# Nanobody variants against the PNKP phosphatase domain

The target was a polynucleotide kinase PNKP phosphatase domain-containing protein.

Target sequence: MIYFVDLDFTITDPTHRLTKMPTENLDKVESWIEYNKACGGDSPIYDVIRVINALSDNGHLIYILTGRSSHAYMETIDWLISNGVCFDKIFMRGRTDSRKDYHIKLEVIKSFDKDEVVGVFEDNPEVIKVLRENGYRVFDVGNHKDKTRADIANHGHD

Starting nanobody, numbered sequentially: QVQLVQSGGGLVQAGGSLRLSCAASVRIDSRYYLGWYRQAPGKQRELVADIINDDDTNYADSGKGRFTISRDNAKNTVYLQMNRLKPEDTAVYYCHALRFGRGSDEAWGQGTQVTVSS

The two are predicted to dock like this:
């Protein structure tokens, strides 16, 4: 059975790189490249990673599903391996795909048979809402304190 | 522990083609990152191409459109097809395998020389 797992604010803490967020052209993939490529410094969210690894150890498939563009592919893979995350596939935003996270993520999830998908670990309220409206189970891991929801909401366009 | 054995290098004229092979000692499945790197004299080792999820390929700009990475799961082998070779492609080429997860397994091939004459 498949579990999809988000990265930023789900198993990684990107707080250290918030100063690299774009201040303009927030709907352009290129604007986010520097921010995304700095992900090697993210702190791991161990409690969620331990759950993910336990699911993998029990024979489930772990598919990473992130709005980061594939410009940050190597940095993302290096981080996942260095922090011992057990995963079977990774799906990233295409280098020219400027759509909102929920569009990209829903498209990937719908490419699998619904009976193969257990659910999605996710923190982004907008993504969670869209996934639930489409009949998917969501394991909401969001910390709803003062965080930069602007970077999540402004990446990409409808 | 995974071991990688490379073959297929050599001397070729500019405009020619070579196919590099990298055979793994264990079954390679979708949990493996597979990549080809190269190192020219006096330069740092650089990524040429990689493949993840069995079919998600990425290419460095230097070889994009000329190089193709592929894998044959039945033979536990990853390939780099290099077409329209240029003298600046002259380097030692290394394959790289990295298994995801706890106790991750990593290996580099022994390297194979590719020399492109003008």
């Amino acid at each position: 059975m498949i579990y999809f797992v988000d990265l930023d604010f789900t198993i990684t803490d990107p707080t250290h790189r918030l100063t690299k967020m774009p201040t303009e052209n927030l709907d352009k993939v290129e604007s986010w490249i520097e921010y995304n490529k700095a992900c090697g410094g993210d702190s791991p969210i161990y409690d969620v990673i331990r759950v993910i690894n336990a699911l993998s150890d029990n024979g489930h498939l772990i598919y990473i599903l992130t709005g980061r563009s594939s410009h940050a592919y190597m940095e993302t893979i290096d981080w996942l391996i260095s922090n011992g995350v057990c995963f079977d596939k990774i799906f990233m935003r295409g280098r020219t795909d400027s759509r909102k996270d929920y569009h990209i993520k829903l498209e990937v999830i719908k490419s699998f048979d619904k009976d193969e998908v257990v659910g999605v670990f996710e923190d982004n309220p907008e993504v969670i809402k869209v996934l639930r409206e489409n009949g998917y189970r969501v394991f909401d891991v969001g910390n709803h304190k003062d965080k930069t929801r602007a970077d999540i909401a402004n990446h990409g366009h409808d | 522990q995974v071991q990688l054995v490379q073959s297929g290098g050599g001397l070729v004229q500019a405009g020619g083609s070579l196919r590099l092979s990298c055979a793994a000692s264990v079954r390679i499945d979708s949990r493996y990152y597979l990549g080809w790197y190269r190192q020219a004299p006096g330069k740092q080792r650089e990524l040429v191409a990689d493949i993840i999820n069995d079919d998600d390929t990425n290419y460095a700009d230097s070889g994009k459109g000329r190089f193709t990475i592929s894998r044959d799961n039945a033979k536990n082998t990853v390939y780099l097809q290099m077409n329209r070779l240029k003298p600046e492609d002259t380097a030692v080429y290394y394959c790289h395998a990295l298994r995801f997860g706890r106790g991750s397994d990593e290996a580099w091939g022994q390297g194979t020389q590719v020399t492109v004459s003008s």

Every structure and effect reported here came from computational prediction rather than measurement.

## R31Y, I52L and N53H

Combining R31Y in the binder's CDR1 with I52L and N53H in CDR2 reduced predicted engagement relative to the parent, the best design so far. Neither could be placed reliably on the target, so contacts offered no explanation.

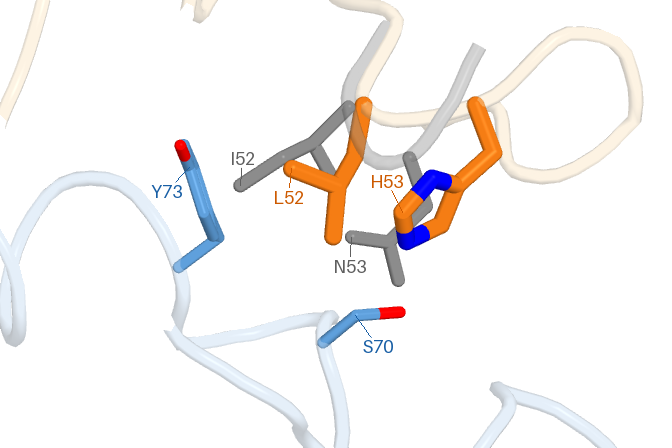
I52L and N53H near target S70 and Y73, with old side chains gray, new ones orange and target residues blue. Throughout, dashed lines are the polar contacts of just the one model drawn; some don't hold up in repeat predictions, and the text doesn't count them.

## N53F

N53F made predicted binding weaker. Replacing a small CDR2 amide with an aromatic ring left the binding mode unresolved.

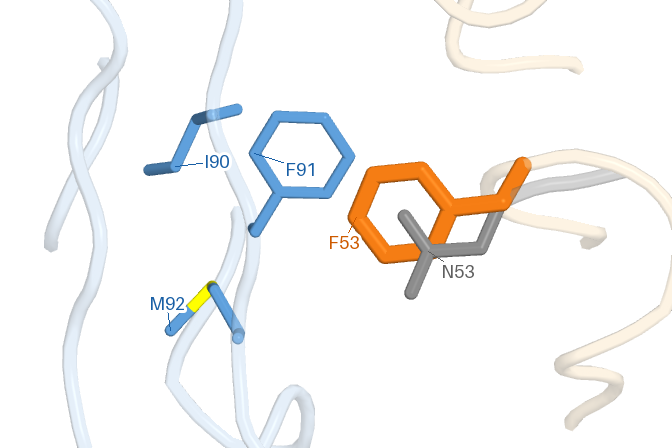
N53F near target I90, F91 and M92.

## I52F

The computed outcome for I52F was a loss against the parent. This CDR2 side chain became larger and stayed hydrophobic, but no dependable interface emerged.

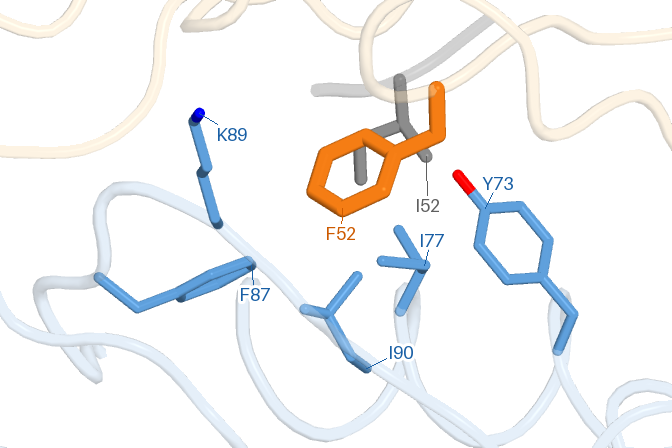
I52F with target Y73, I77, F87 and I90.

## S30N, F100Y and R102K

With S30N in CDR1 and F100Y and R102K in CDR3, the mutant was predicted to underperform the parent. These fairly conservative swaps left its placement uncertain.

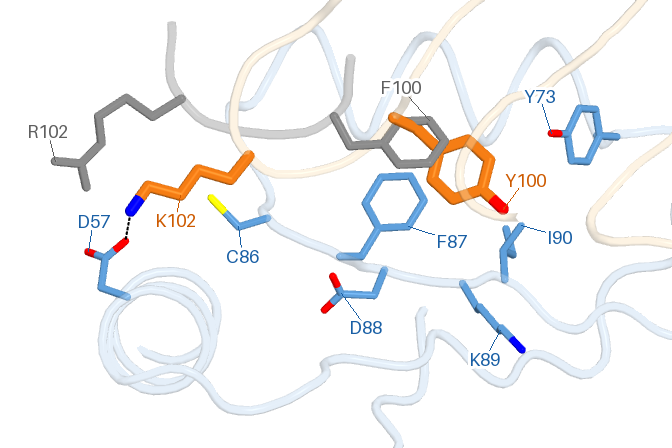
F100Y and R102K with target Y73, F87, D88 and I90.

## D56G

D56G weakened the modelled association. It removed a negative charge and allowed the CDR2 backbone more freedom, without producing a defined complex.

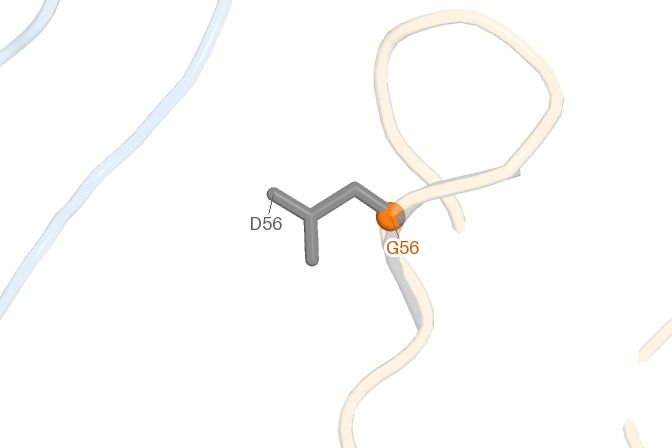
D56G, with no target residue close enough to draw.

## S104I

With S104I in place, expected binding was weaker than the parent's. A branched hydrophobic group replaced a small polar one in CDR3, and no contacts could be assigned reliably.

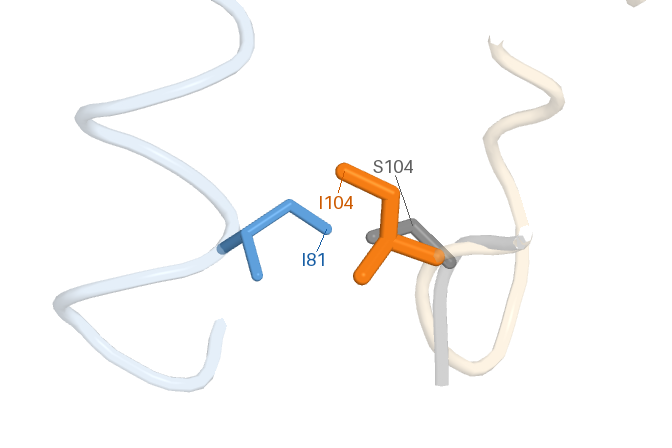
S104I beside target I81.

## R31G, I52K and N53W

Together, R31G, I52K and N53W lowered predicted engagement. The mutant lost a positive charge in CDR1 and gained one, plus a bulky ring, in CDR2. Its orientation remained uncertain.

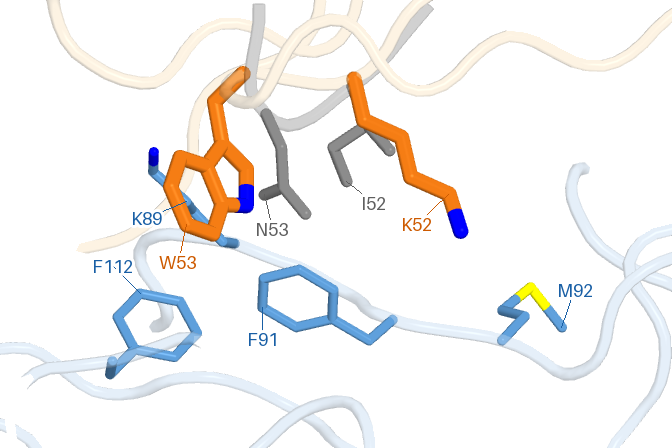
N53W and I52K with target K89, F91, M92 and F112.

## N53D

N53D made computed binding weaker. It added a negative charge to CDR2 at nearly constant size, and again no trustworthy structure explained the result.

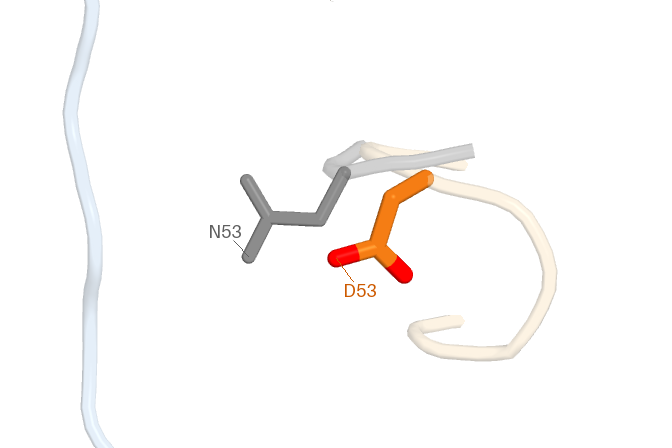
N53D, with no target residue within drawing range.

## G101N, R102G and S104A

The predicted result for G101N, R102G and S104A was a loss. Shifting a glycine and removing a charge and a hydroxyl from CDR3 did not settle the binder on the target, and the starting sequence remained the parent.

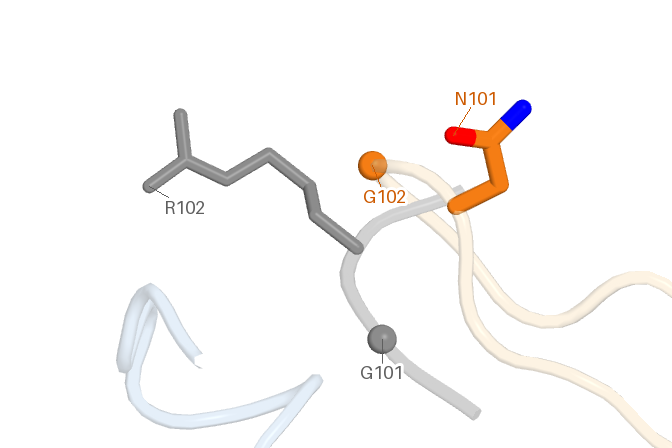
R102G and G101N, shown without nearby target residues.

## D56Q

With D56Q, the binder was predicted to outbind the parent, and a credible binding mode appeared. The new CDR2 glutamine only grazed target I90, while binder F100 rested against target F87 and binder D50 against target Y73.

So light a contact hardly explained the gain. Because glycine had fared worse here, removing the charge seemed insufficient, and glutamine's longer, neutral side chain may have mattered. This mutant became the parent.

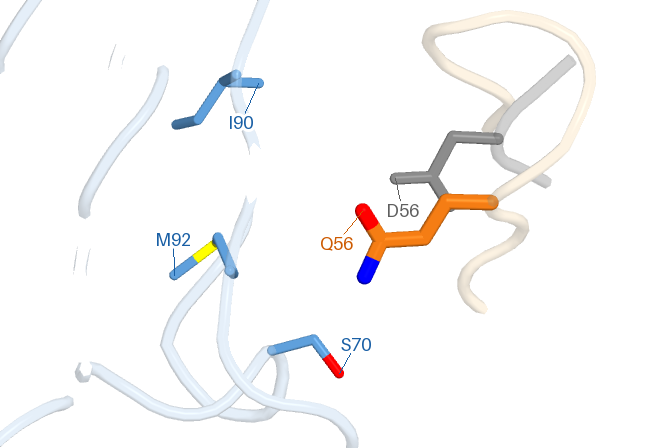
D56Q with target S70, I90 and M92.

## F100S

F100S weakened the predicted association. The parent's CDR3 phenylalanine had lain against target F87, whereas the serine mutant had no well-defined placement. The aromatic contact probably helped anchor the loop.

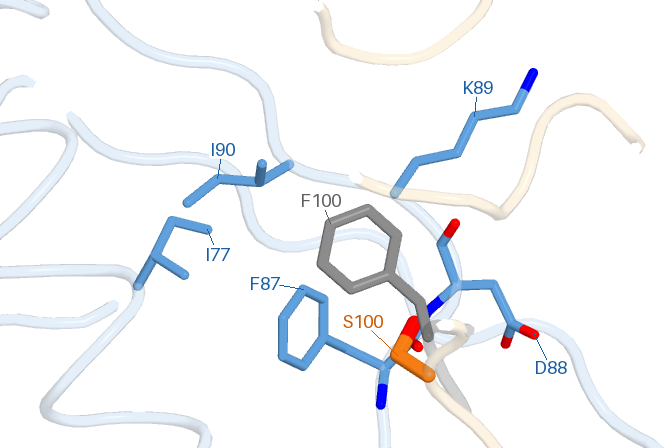
F100S with target I77, F87, D88 and I90.

## D50G, I52Y and Y59W

With D50G, I52Y and Y59W in CDR2, modelled binding was weaker. In the parent, D50 had touched target Y73, I52 had brushed target Y73, I77 and I90, and Y59 had made no consistent contact. The mutant's orientation was uncertain, and no single swap could be blamed.

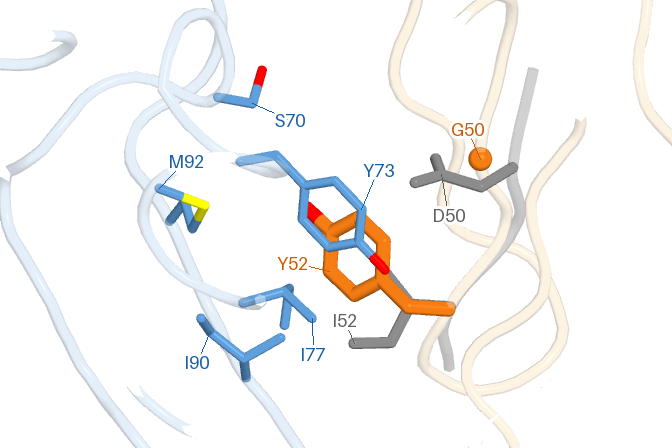
I52Y and D50G with target S70, Y73, I77 and I90.

## D50M

D50M sharply reduced predicted engagement. The aspartate had sat against target Y73, but with methionine no reliable complex formed. Although methionine often suits aromatic neighbours, this CDR2 position may have needed aspartate's short reach or its charge.

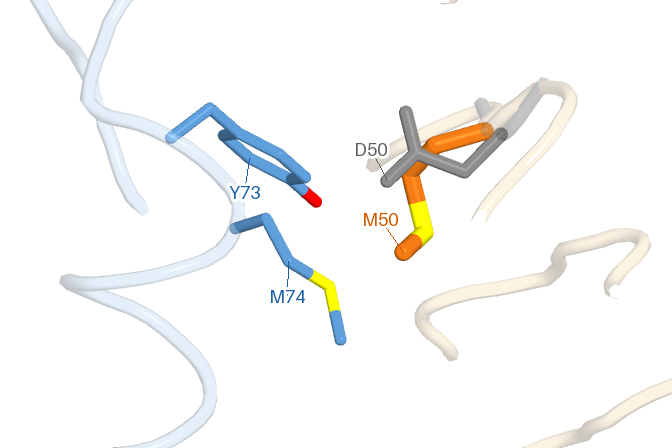
D50M beside target Y73 and M74.

## I52V, H96Y and F100W

I52V, H96Y and F100W together made predicted binding much stronger, and the binder shifted on the target. In CDR2, V52 sat firmly against target Y73, which isoleucine had only skimmed. In CDR3, Y96 reached target M74, where histidine had lacked a steady partner.

F100 had contacted only target F87. W100 spread across target I77, I81, F87, D88 and I90 and hydrogen-bonded to the backbone of F87 and D88. Tryptophan's broad ring and NH donor plausibly suited this hydrophobic patch edged with backbone groups.

Binder L98 also gained contact with target I77, while binder D50 largely withdrew from target Y73. The swaps were not tested separately, so they shared the credit, and all three were carried forward.

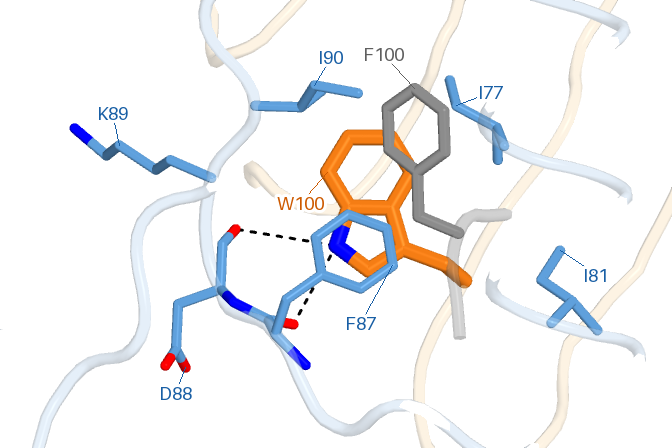
F100W with target I77, I81, F87, D88 and I90.

## Y96H, L98Q and W100R

The computed outcome for Y96H, L98Q and W100R was a large loss, with a different binding orientation. H96 gave up tyrosine's contact with target M74 and only brushed target I81. Q98 touched I81 and hydrogen-bonded to its backbone, but lost leucine's contact with target I77. R100 kept only target F87 from tryptophan's partners, including a backbone hydrogen bond.

The polar CDR3 side chains thus still formed hydrogen bonds, but these apparently could not replace the lost hydrophobic coverage.

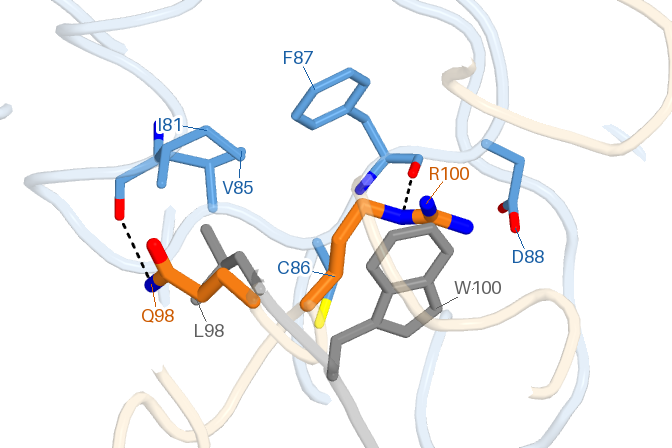
W100R and L98Q with target I81, C86, F87 and D88.

## Y33F, D50E and L98V

With Y33F, D50E and L98V, the binder was predicted to fall far short of the parent. Y33 in CDR1 had covered target Y73 and I77, L98 had met target I77 and I81, and D50 had lightly touched target Y73. Removing a hydroxyl, lengthening the acid and shortening the leucine left no dependable complex. The fit may have been sensitive to small changes, though the responsible swap was not isolated.

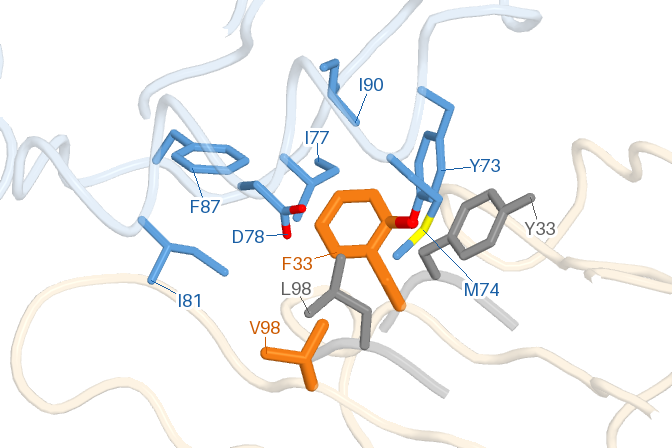
Y33F and L98V with target Y73, M74, I77 and I81.

## R31Y

R31Y strengthened the predicted association. The CDR1 arginine had formed a salt bridge with target D88, whereas tyrosine hydrogen-bonded to that residue and lay against it. A rigid ring may have offered better surface contact while keeping a polar partner for the acid.

The same swap had been part of the first, unfavorable mutant, but with other swaps and a different parent. Here it was retained.

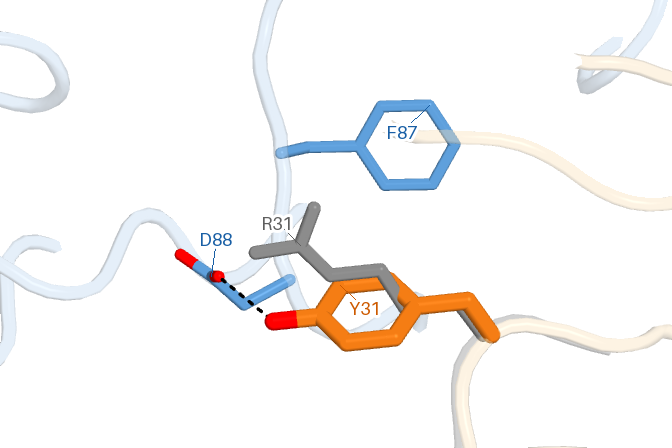
R31Y beside target F87 and D88.

## Y31D, Y33K and D50L

With Y31D, Y33K and D50L, expected binding was far weaker, and the binder could no longer be positioned reliably. Y31 had engaged target D88, Y33 had covered target Y73 and I77, and D50 had grazed target Y73. Aspartate may have repelled D88, and lysine probably suited the hydrophobic helix face poorly, but the three effects could not be separated.

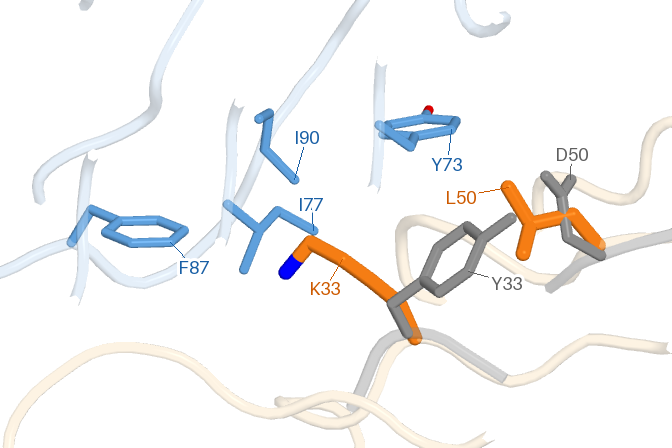
Y33K and D50L with target Y73, I77, F87 and I90.

## Final design

The best design carried R31Y, I52V, D56Q, H96Y and F100W. It was predicted to bind far better than the starting nanobody, through a confidently modelled interface.

Final sequence: QVQLVQSGGGLVQAGGSLRLSCAASVRIDSYYYLGWYRQAPGKQRELVADIVNDDQTNYADSGKGRFTISRDNAKNTVYLQMNRLKPEDTAVYYCYALRWGRGSDEAWGQGTQVTVSS

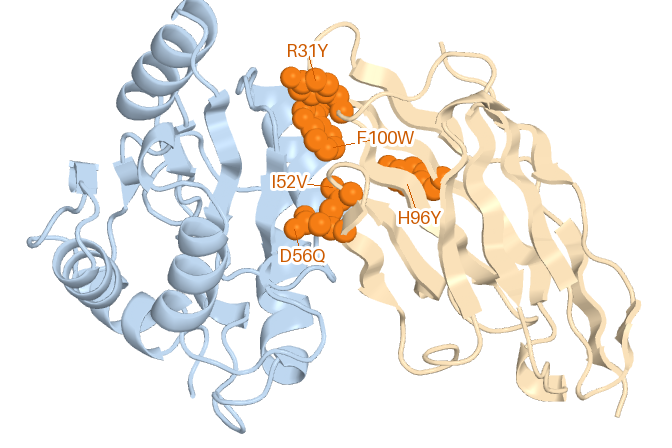
The final complex, with the target pale blue, the binder pale orange and side chains that differ from the start as orange spheres.

## What the predictions favored

The predictions favored aromatic and aliphatic coverage of the target helix bearing Y73, M74, I77 and I81. Binder Y33 and V52 met target Y73, while binder Y96 and the framework residues Y37 and W108 gathered around target M74. Binder L98 covered target I77 and I81, with binder S104 also touching I81. Tryptophan at binder position 100 linked this helix to the target's F87–D88 loop through both nonpolar contact and backbone hydrogen bonds.

At the edges, neutral hydrogen-bonding side chains were favored: binder Y31 at target D88, binder N53 against target K89 and the I90 backbone, and binder Q56 against target F91. Binder E106 remained near target D78, a possible repulsion that was never tested.

The predictions argued against serine at binder position 100 and against replacing D50, although only methionine was tested alone there. Combinations that put polar or charged residues at binder positions 33, 98 or 100 also fared poorly, as did the conservative set Y33F, D50E and L98V.